# Sequence changes in a nanobody directed at a Planktothricoides carbohydrate-binding module protein

The target was a glycosyl hydrolase family 98 putative carbohydrate-binding module domain-containing protein from Planktothricoides, and the sequence shown may be one domain of it.

Target sequence: MGMLSAMLGTAMPPAAQAQRPIYLRDLECLIVWHSGWPFSSGADISIGRELYTSIMSTNPVGITCRLPGGPGTVEMQYGIPDGSKQPPAIIQVYVDGSEVARHEGESGKINTFLVDVSNGRSLAIDINCSRKENCSSNYHFLRFHLNPGASSPGS

Starting nanobody (the binder), numbered sequentially rather than by an antibody scheme: QVQLVESGGGSVQAGGSLRLSCAASGVNIRDMIMGWFRQAPGKQREFVAAITDAGRRTYYADSVKGRFTITRDNAKNTMYLQMDSLKPEDTAVYYCNAMHLGISRLMSQYWGQGTQVTVSS

All structures, and all effects of sequence changes on binding, were computed rather than measured.

Design 1. With the change of threonine 52 to serine in CDR2 of the binder, predicted binding to the target improved over the starting sequence. Serine keeps the hydroxyl group of threonine but lacks its methyl group, and both residues only grazed target His34. The one new contact lay elsewhere, between binder Ile103 and target Leu30, so the local contacts did not explain the gain. This design became the baseline, the best sequence so far and the one on which further changes were made.

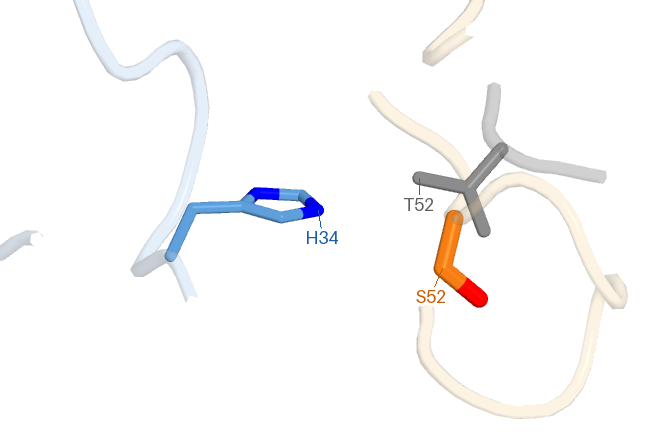
Threonine 52 to serine beside target His34, with the old side chain in gray, the new one in orange and the target in blue. Here and below, any dashes link polar atoms that lie close in one sampled model; the text follows the consensus of the predictions, so the two can differ.

Design 2. On changing glycine 35 to serine in CDR1, predicted affinity went down sharply. Binder Gly35 had lain at the very edge of contact with target Trp37, and with serine the binder could not be placed reliably on the target. The absence of a side chain may leave room for the tryptophan's indole ring, although without a dependable structure this remained an inference. The baseline was kept.

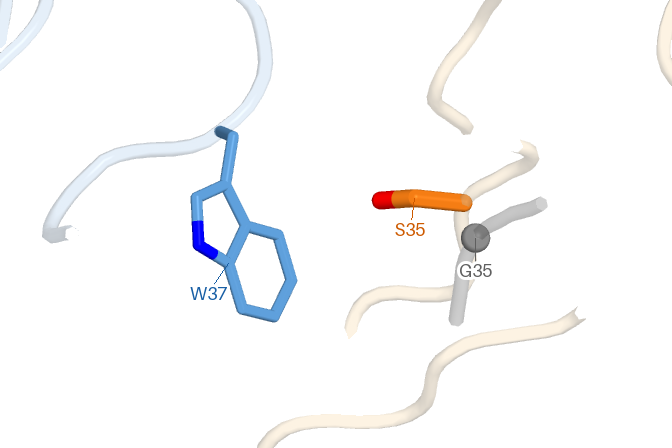
Glycine 35 to serine in the binder, shown with target Trp37.

Design 3. With alanine 50 to arginine in CDR2, the computed affinity of the binder fell steeply. The alanine had made only glancing contact with target Gly36 and Trp37, and the arginine variant gave no trustworthy model of the complex. A long, charged side chain was probably hard to accommodate against this uncharged stretch of target loop. The change was discarded.

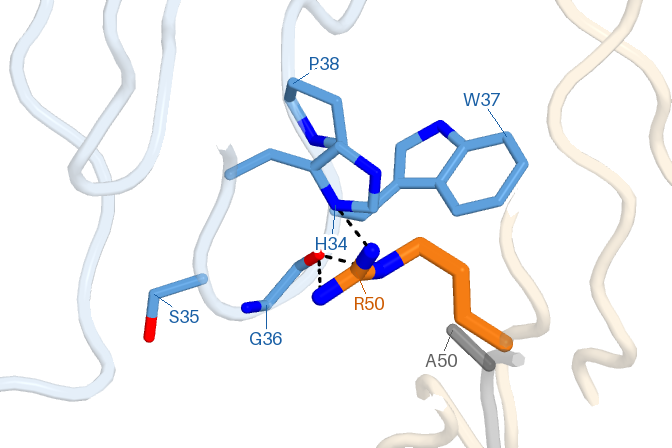
Alanine 50 to arginine, shown with the target segment from His34 to Pro38.

Design 4. Changing leucine 101 to methionine in CDR3 was predicted to leave complex formation essentially unaffected. Both residues formed a main-chain hydrogen bond with target Ile31 and packed against it. The more flexible methionine also reached target His34, and binder Met99 gained contact with Ile31, but these additions brought no evident advantage. Leucine was retained.

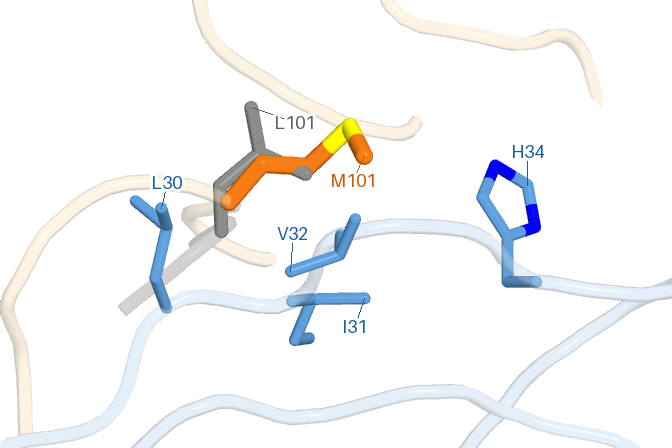
Leucine 101 to methionine, shown with target Leu30, Ile31, Val32 and His34.

Design 5. Applied to the baseline, tyrosine 59 to aspartate in CDR2 was predicted to be detrimental to binding. The tyrosine had lain along target His34, Ser35 and Gly36 and formed a hydrogen bond to the His34 backbone. Aspartate still packed against Ser35 and Gly36 and made hydrogen bonds to Ser35 and the Gly36 backbone, but it no longer reached His34. Elsewhere, binder Ile33 met target Ile31 and binder Phe47 met Gly36. The new contacts apparently could not replace the reach and broad surface of the aromatic ring, and the change was not adopted.

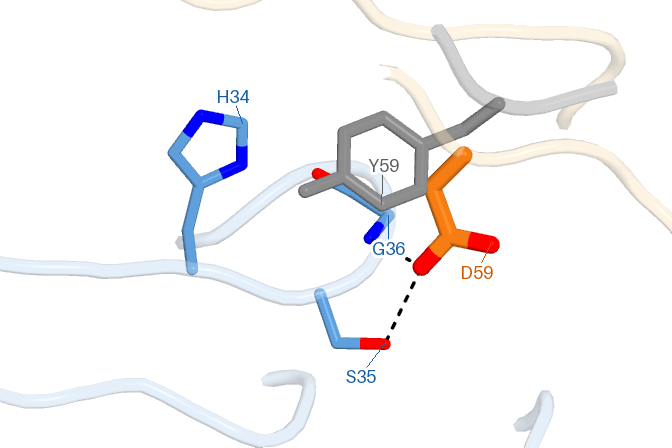
Tyrosine 59 to aspartate, shown with target His34, Ser35 and Gly36.

Design 6. The variant with methionine 99 changed to tryptophan, in CDR3, was predicted to associate far less readily than the baseline. The methionine had rested against target Trp37, Pro38 and Phe39, whereas no reliable binding arrangement emerged with tryptophan. A flexible chain can adapt to such a cluster of rings, and a rigid indole was plausibly too bulky for the same space. Methionine stayed.

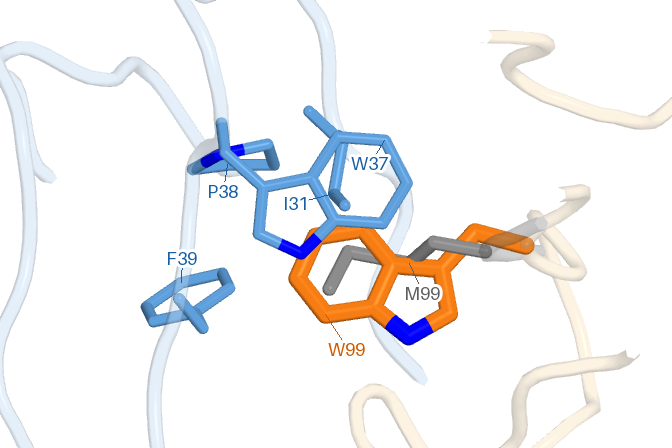
Methionine 99 to tryptophan, shown with target Ile31, Trp37, Pro38 and Phe39.

Design 7. Under the change of alanine 50 to leucine, modelled binding was severely impaired. Where alanine had only brushed target Gly36 and Trp37, leucine packed against both and against His34. In CDR3, however, binder Ile103 lost its contact with target Leu30, and binder Leu106 its contact with Ile31. Since charged arginine and nonpolar leucine both fared badly, size was the likely common problem, with leucine perhaps displacing the target from its fit elsewhere. Alanine was kept.

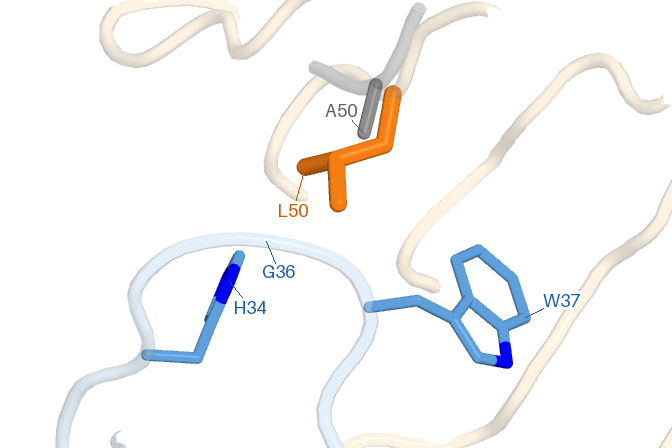
Alanine 50 to leucine, shown with target His34, Gly36 and Trp37.

Design 8. When isoleucine 103 was changed to histidine in CDR3, predicted affinity went down. The main-chain hydrogen bond to target Cys29 survived, but the packing of isoleucine against target Leu30 was lost. The flat, polar imidazole seemed less suited than an aliphatic side chain to this hydrophobic target strand. The baseline was unchanged.

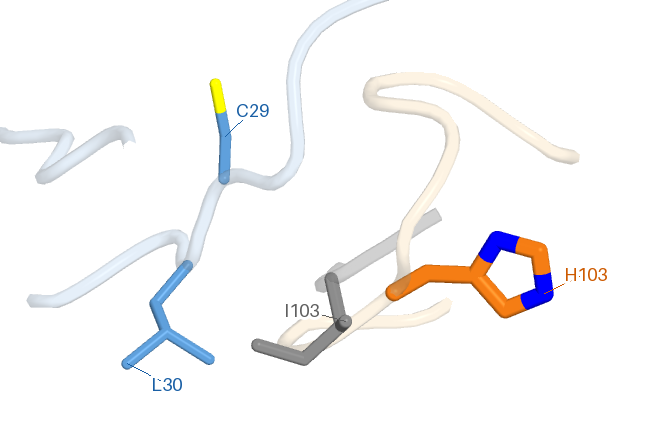
Isoleucine 103 to histidine, shown with target Cys29 and Leu30.

Design 9. With tyrosine 59 to asparagine, the expected affinity fell markedly. Like aspartate, asparagine packed against target Ser35 and Gly36 and bonded to the Gly36 backbone while giving up both interactions with His34. New contacts of binder Ile33, Arg57 and Ile103, with target Ile31, Trp33 and Cys29 respectively, did not compensate. Because this replacement was neutral, the shared loss of the tyrosine ring explained the two results better than charge did. Asparagine also lacked aspartate's hydrogen bond to Ser35, which may account for its larger penalty. Tyrosine was retained.

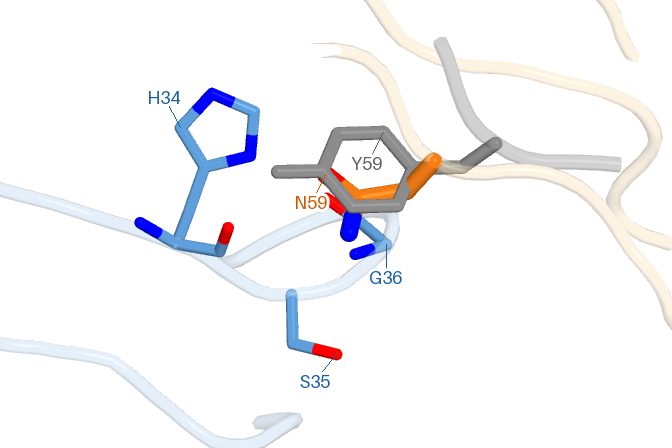
Tyrosine 59 to asparagine, shown with target His34, Ser35 and Gly36.

Design 10. Changing glycine 102 to phenylalanine in CDR3 was predicted to favor complex formation. Glycine had scarcely met target Cys29 and Leu30, whereas phenylalanine packed against Leu30. The surrounding contacts were redistributed: binder Ile103 left Leu30 for Cys29 and Ile31, and binder Ile33 gained Ile31, while binder Leu101 stopped packing against Ile31 and binder Leu106 left Cys29. The benefit could have come from the ring itself or from replacing a flexible glycine and so steadying the loop. This design became the new baseline.

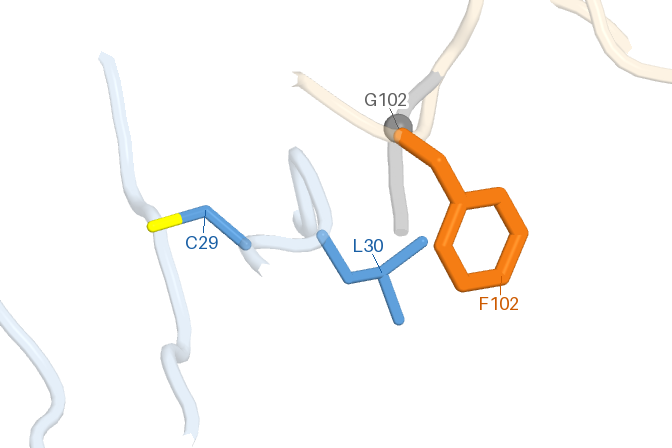
Glycine 102 to phenylalanine, shown with target Cys29 and Leu30.

Design 11. Isoleucine 33 to methionine in CDR1 was predicted to be highly detrimental to binding. The isoleucine had packed against target Ile31, His34, Trp37 and Pro38, linking a target strand to the loop that follows it. With methionine, the position of the binder on the target became uncertain. As both residues are hydrophobic, the compact, branched shape of isoleucine was probably what mattered. The change was not carried forward.

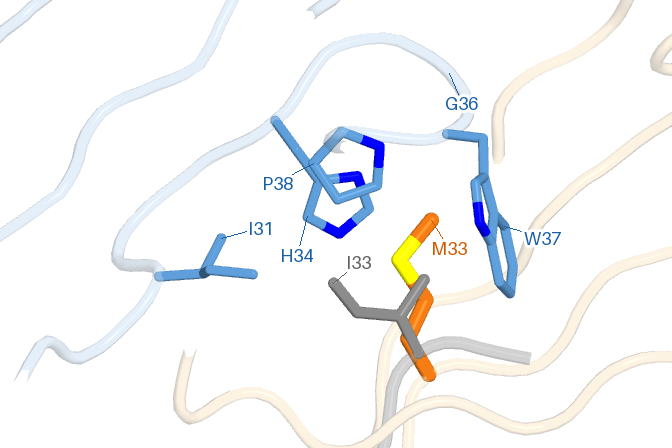
Isoleucine 33 to methionine, shown with target Ile31, His34, Gly36, Trp37 and Pro38.

Design 12. Leucine 101 to methionine, now made alongside Phe102, gave a variant predicted to associate less readily than the baseline. Methionine kept the main-chain hydrogen bond to target Ile31 and added packing against it that leucine no longer made, so the contacts did not account for the decline. The same change had been neutral in design 4, which suggested that its effect depended on the neighboring residue at 102. Leucine remained.

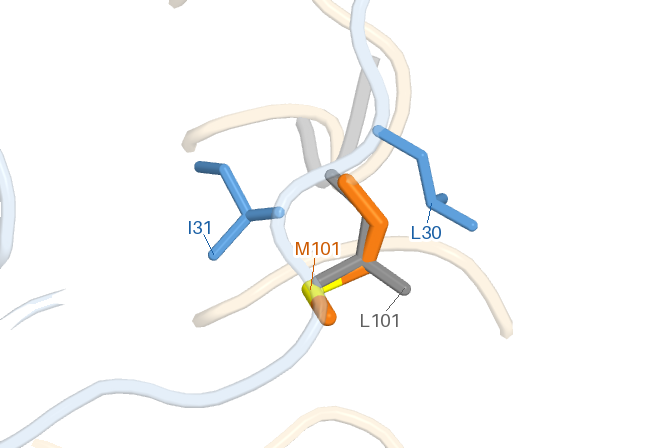
Leucine 101 to methionine in the Phe102 background, shown with target Leu30 and Ile31.

Design 13. With glutamine 109 changed to aspartate in CDR3, predicted binding was improved. The glutamine had packed against target Trp37 and formed hydrogen bonds to it and to the backbone of target Phe39, whereas aspartate made no persistent contact with the target. Binder Arg105 also lost its main-chain hydrogen bond to target Arg25 and its salt bridge to Asp26, while binder Ile103 gained contact with target Leu24. The loop may have settled into a better hydrophobic fit, but the contacts alone did not explain the result. This design became the baseline.

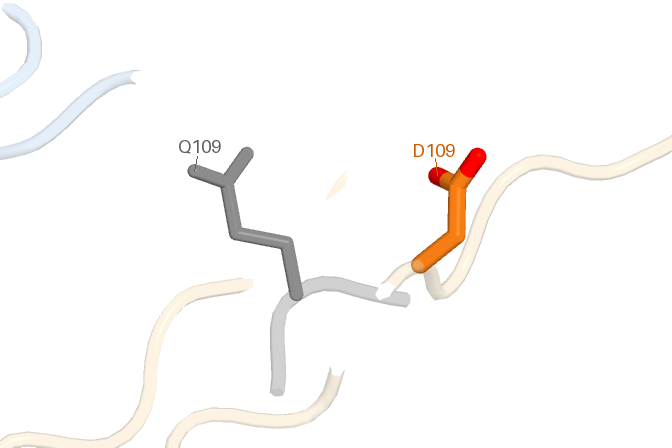
Glutamine 109 to aspartate, with the previous binder laid onto the new pose and no target residue near enough to be drawn.

Design 14. On changing isoleucine 103 to leucine, computed affinity held steady. Both isomers packed against target Leu24, Cys29, Ile31 and Phe39 and kept the main-chain hydrogen bond to Cys29. Taken with the histidine result, this suggested that the site called for an aliphatic side chain but was tolerant of where it branched. The baseline kept isoleucine.

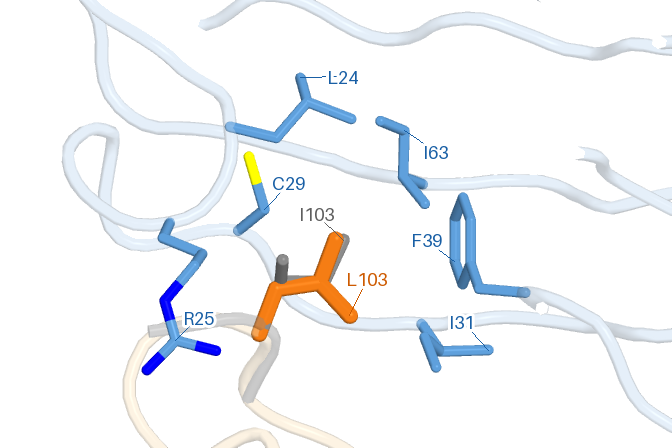
Isoleucine 103 to leucine, shown with target Leu24, Arg25, Cys29, Ile31, Phe39 and Ile63.

Design 15. With serine 52 to tyrosine, predicted affinity fell greatly. Tyrosine packed against target His34, which serine had hardly reached, but binder Ile33 and Met99 both lost contact with target Ile31. The large ring may have gained its local contact by disturbing more central ones. A preference for a small residue here would also fit the earlier advantage of serine over threonine. Serine was retained.

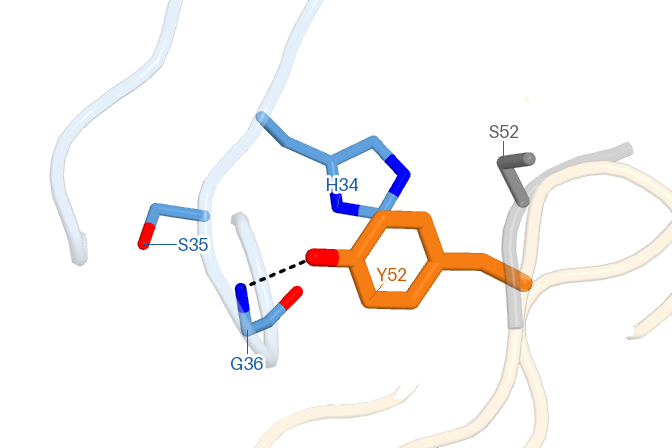
Serine 52 to tyrosine, shown with target His34, Ser35 and Gly36.

Design 16. Changing phenylalanine 102 to alanine was predicted to have little effect on complex formation. The packing against target Leu30 disappeared, and alanine, like the original glycine, only skimmed Cys29 and Leu30. The ring therefore appeared dispensable, at least once Asp109 was present, and the gain in design 10 may have owed more to restricting backbone flexibility. With no advantage to alanine, phenylalanine stayed.

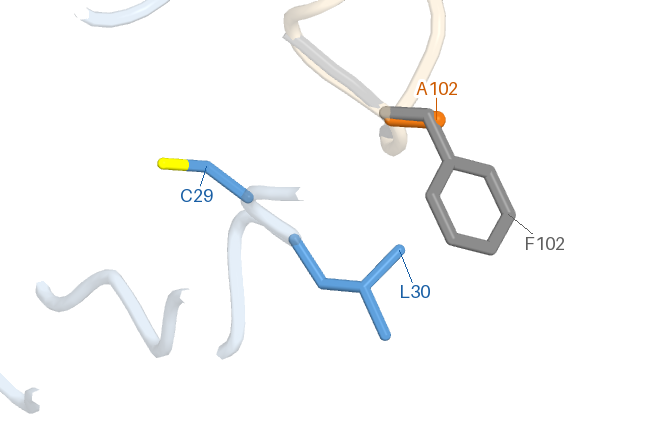
Phenylalanine 102 to alanine, shown with target Cys29 and Leu30.

Design 17. Leucine 101 to phenylalanine was predicted to be detrimental to binding. The main-chain hydrogen bond to target Ile31 persisted and the ring added packing against that residue, but binder Met99 lost its own contact with Ile31. In addition, contact with target Gly36 passed from binder Ala50 to Phe47, and binder Ser52 formed a hydrogen bond to target His34. The ring may have competed with Met99, although that would not explain the decline with methionine in design 12. The change was not kept.

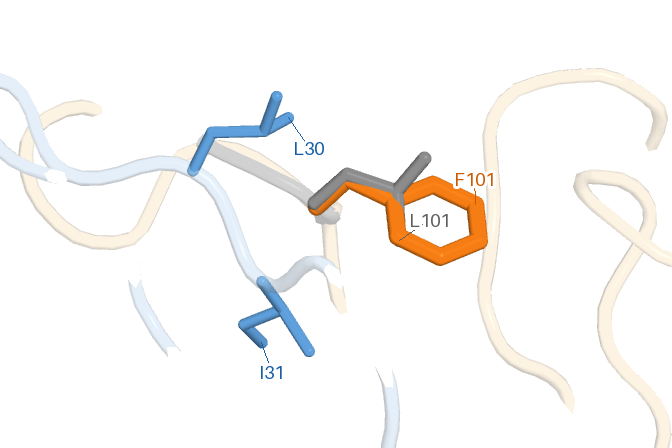
Leucine 101 to phenylalanine, shown with target Leu30 and Ile31.

The best sequence overall was design 13, which combined threonine 52 to serine, glycine 102 to phenylalanine and glutamine 109 to aspartate. It was predicted to bind far better than the starting nanobody, and its interface was modelled with confidence.

Final sequence: QVQLVESGGGSVQAGGSLRLSCAASGVNIRDMIMGWFRQAPGKQREFVAAISDAGRRTYYADSVKGRFTITRDNAKNTMYLQMDSLKPEDTAVYYCNAMHLFISRLMSDYWGQGTQVTVSS

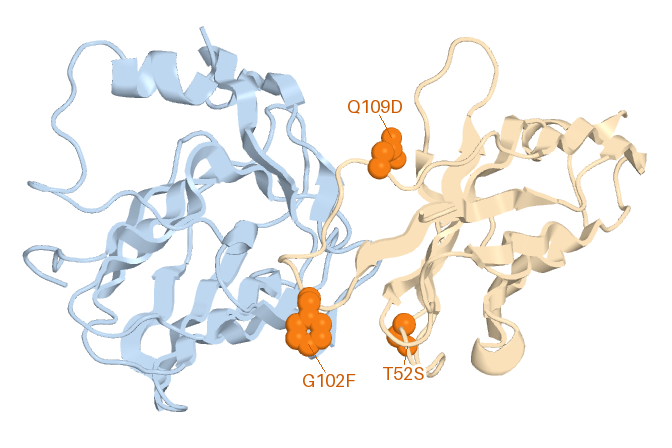
The whole final complex, with the target in pale blue, the binder in pale orange and the side chains that differ from the start as orange spheres.

Taken together, the predictions favored a binder that fitted closely around two adjoining features of the target. The first was the loop bearing target Trp37, which was surrounded by binder Ile33, Asn97, Met99 and the framework residues Phe37 and Phe47. Here they preferred branched isoleucine at 33 and flexible methionine at 99, along with tyrosine at 59 to span target His34 to Gly36. The nearby binder positions 35, 50 and 52 did best as small residues: glycine, alanine and serine, respectively.

The second feature was the target strand from Cys29 to Ile31, held by main-chain hydrogen bonds from binder residues 101 and 103. The predictions favored leucine at 101, a residue other than glycine at 102 (phenylalanine or alanine), and isoleucine or leucine at 103 to pack among target Leu24, Cys29, Ile31 and Phe39. Aspartate was preferred to glutamine at 109 despite making no lasting contact. The changes to avoid were added bulk at 35, 50, 52, 99 or 101, methionine at 33, short polar residues at 59 and histidine at 103. Extra contacts at a changed residue were not in themselves a sign of better predicted binding, particularly when contacts elsewhere with target Ile31 were lost.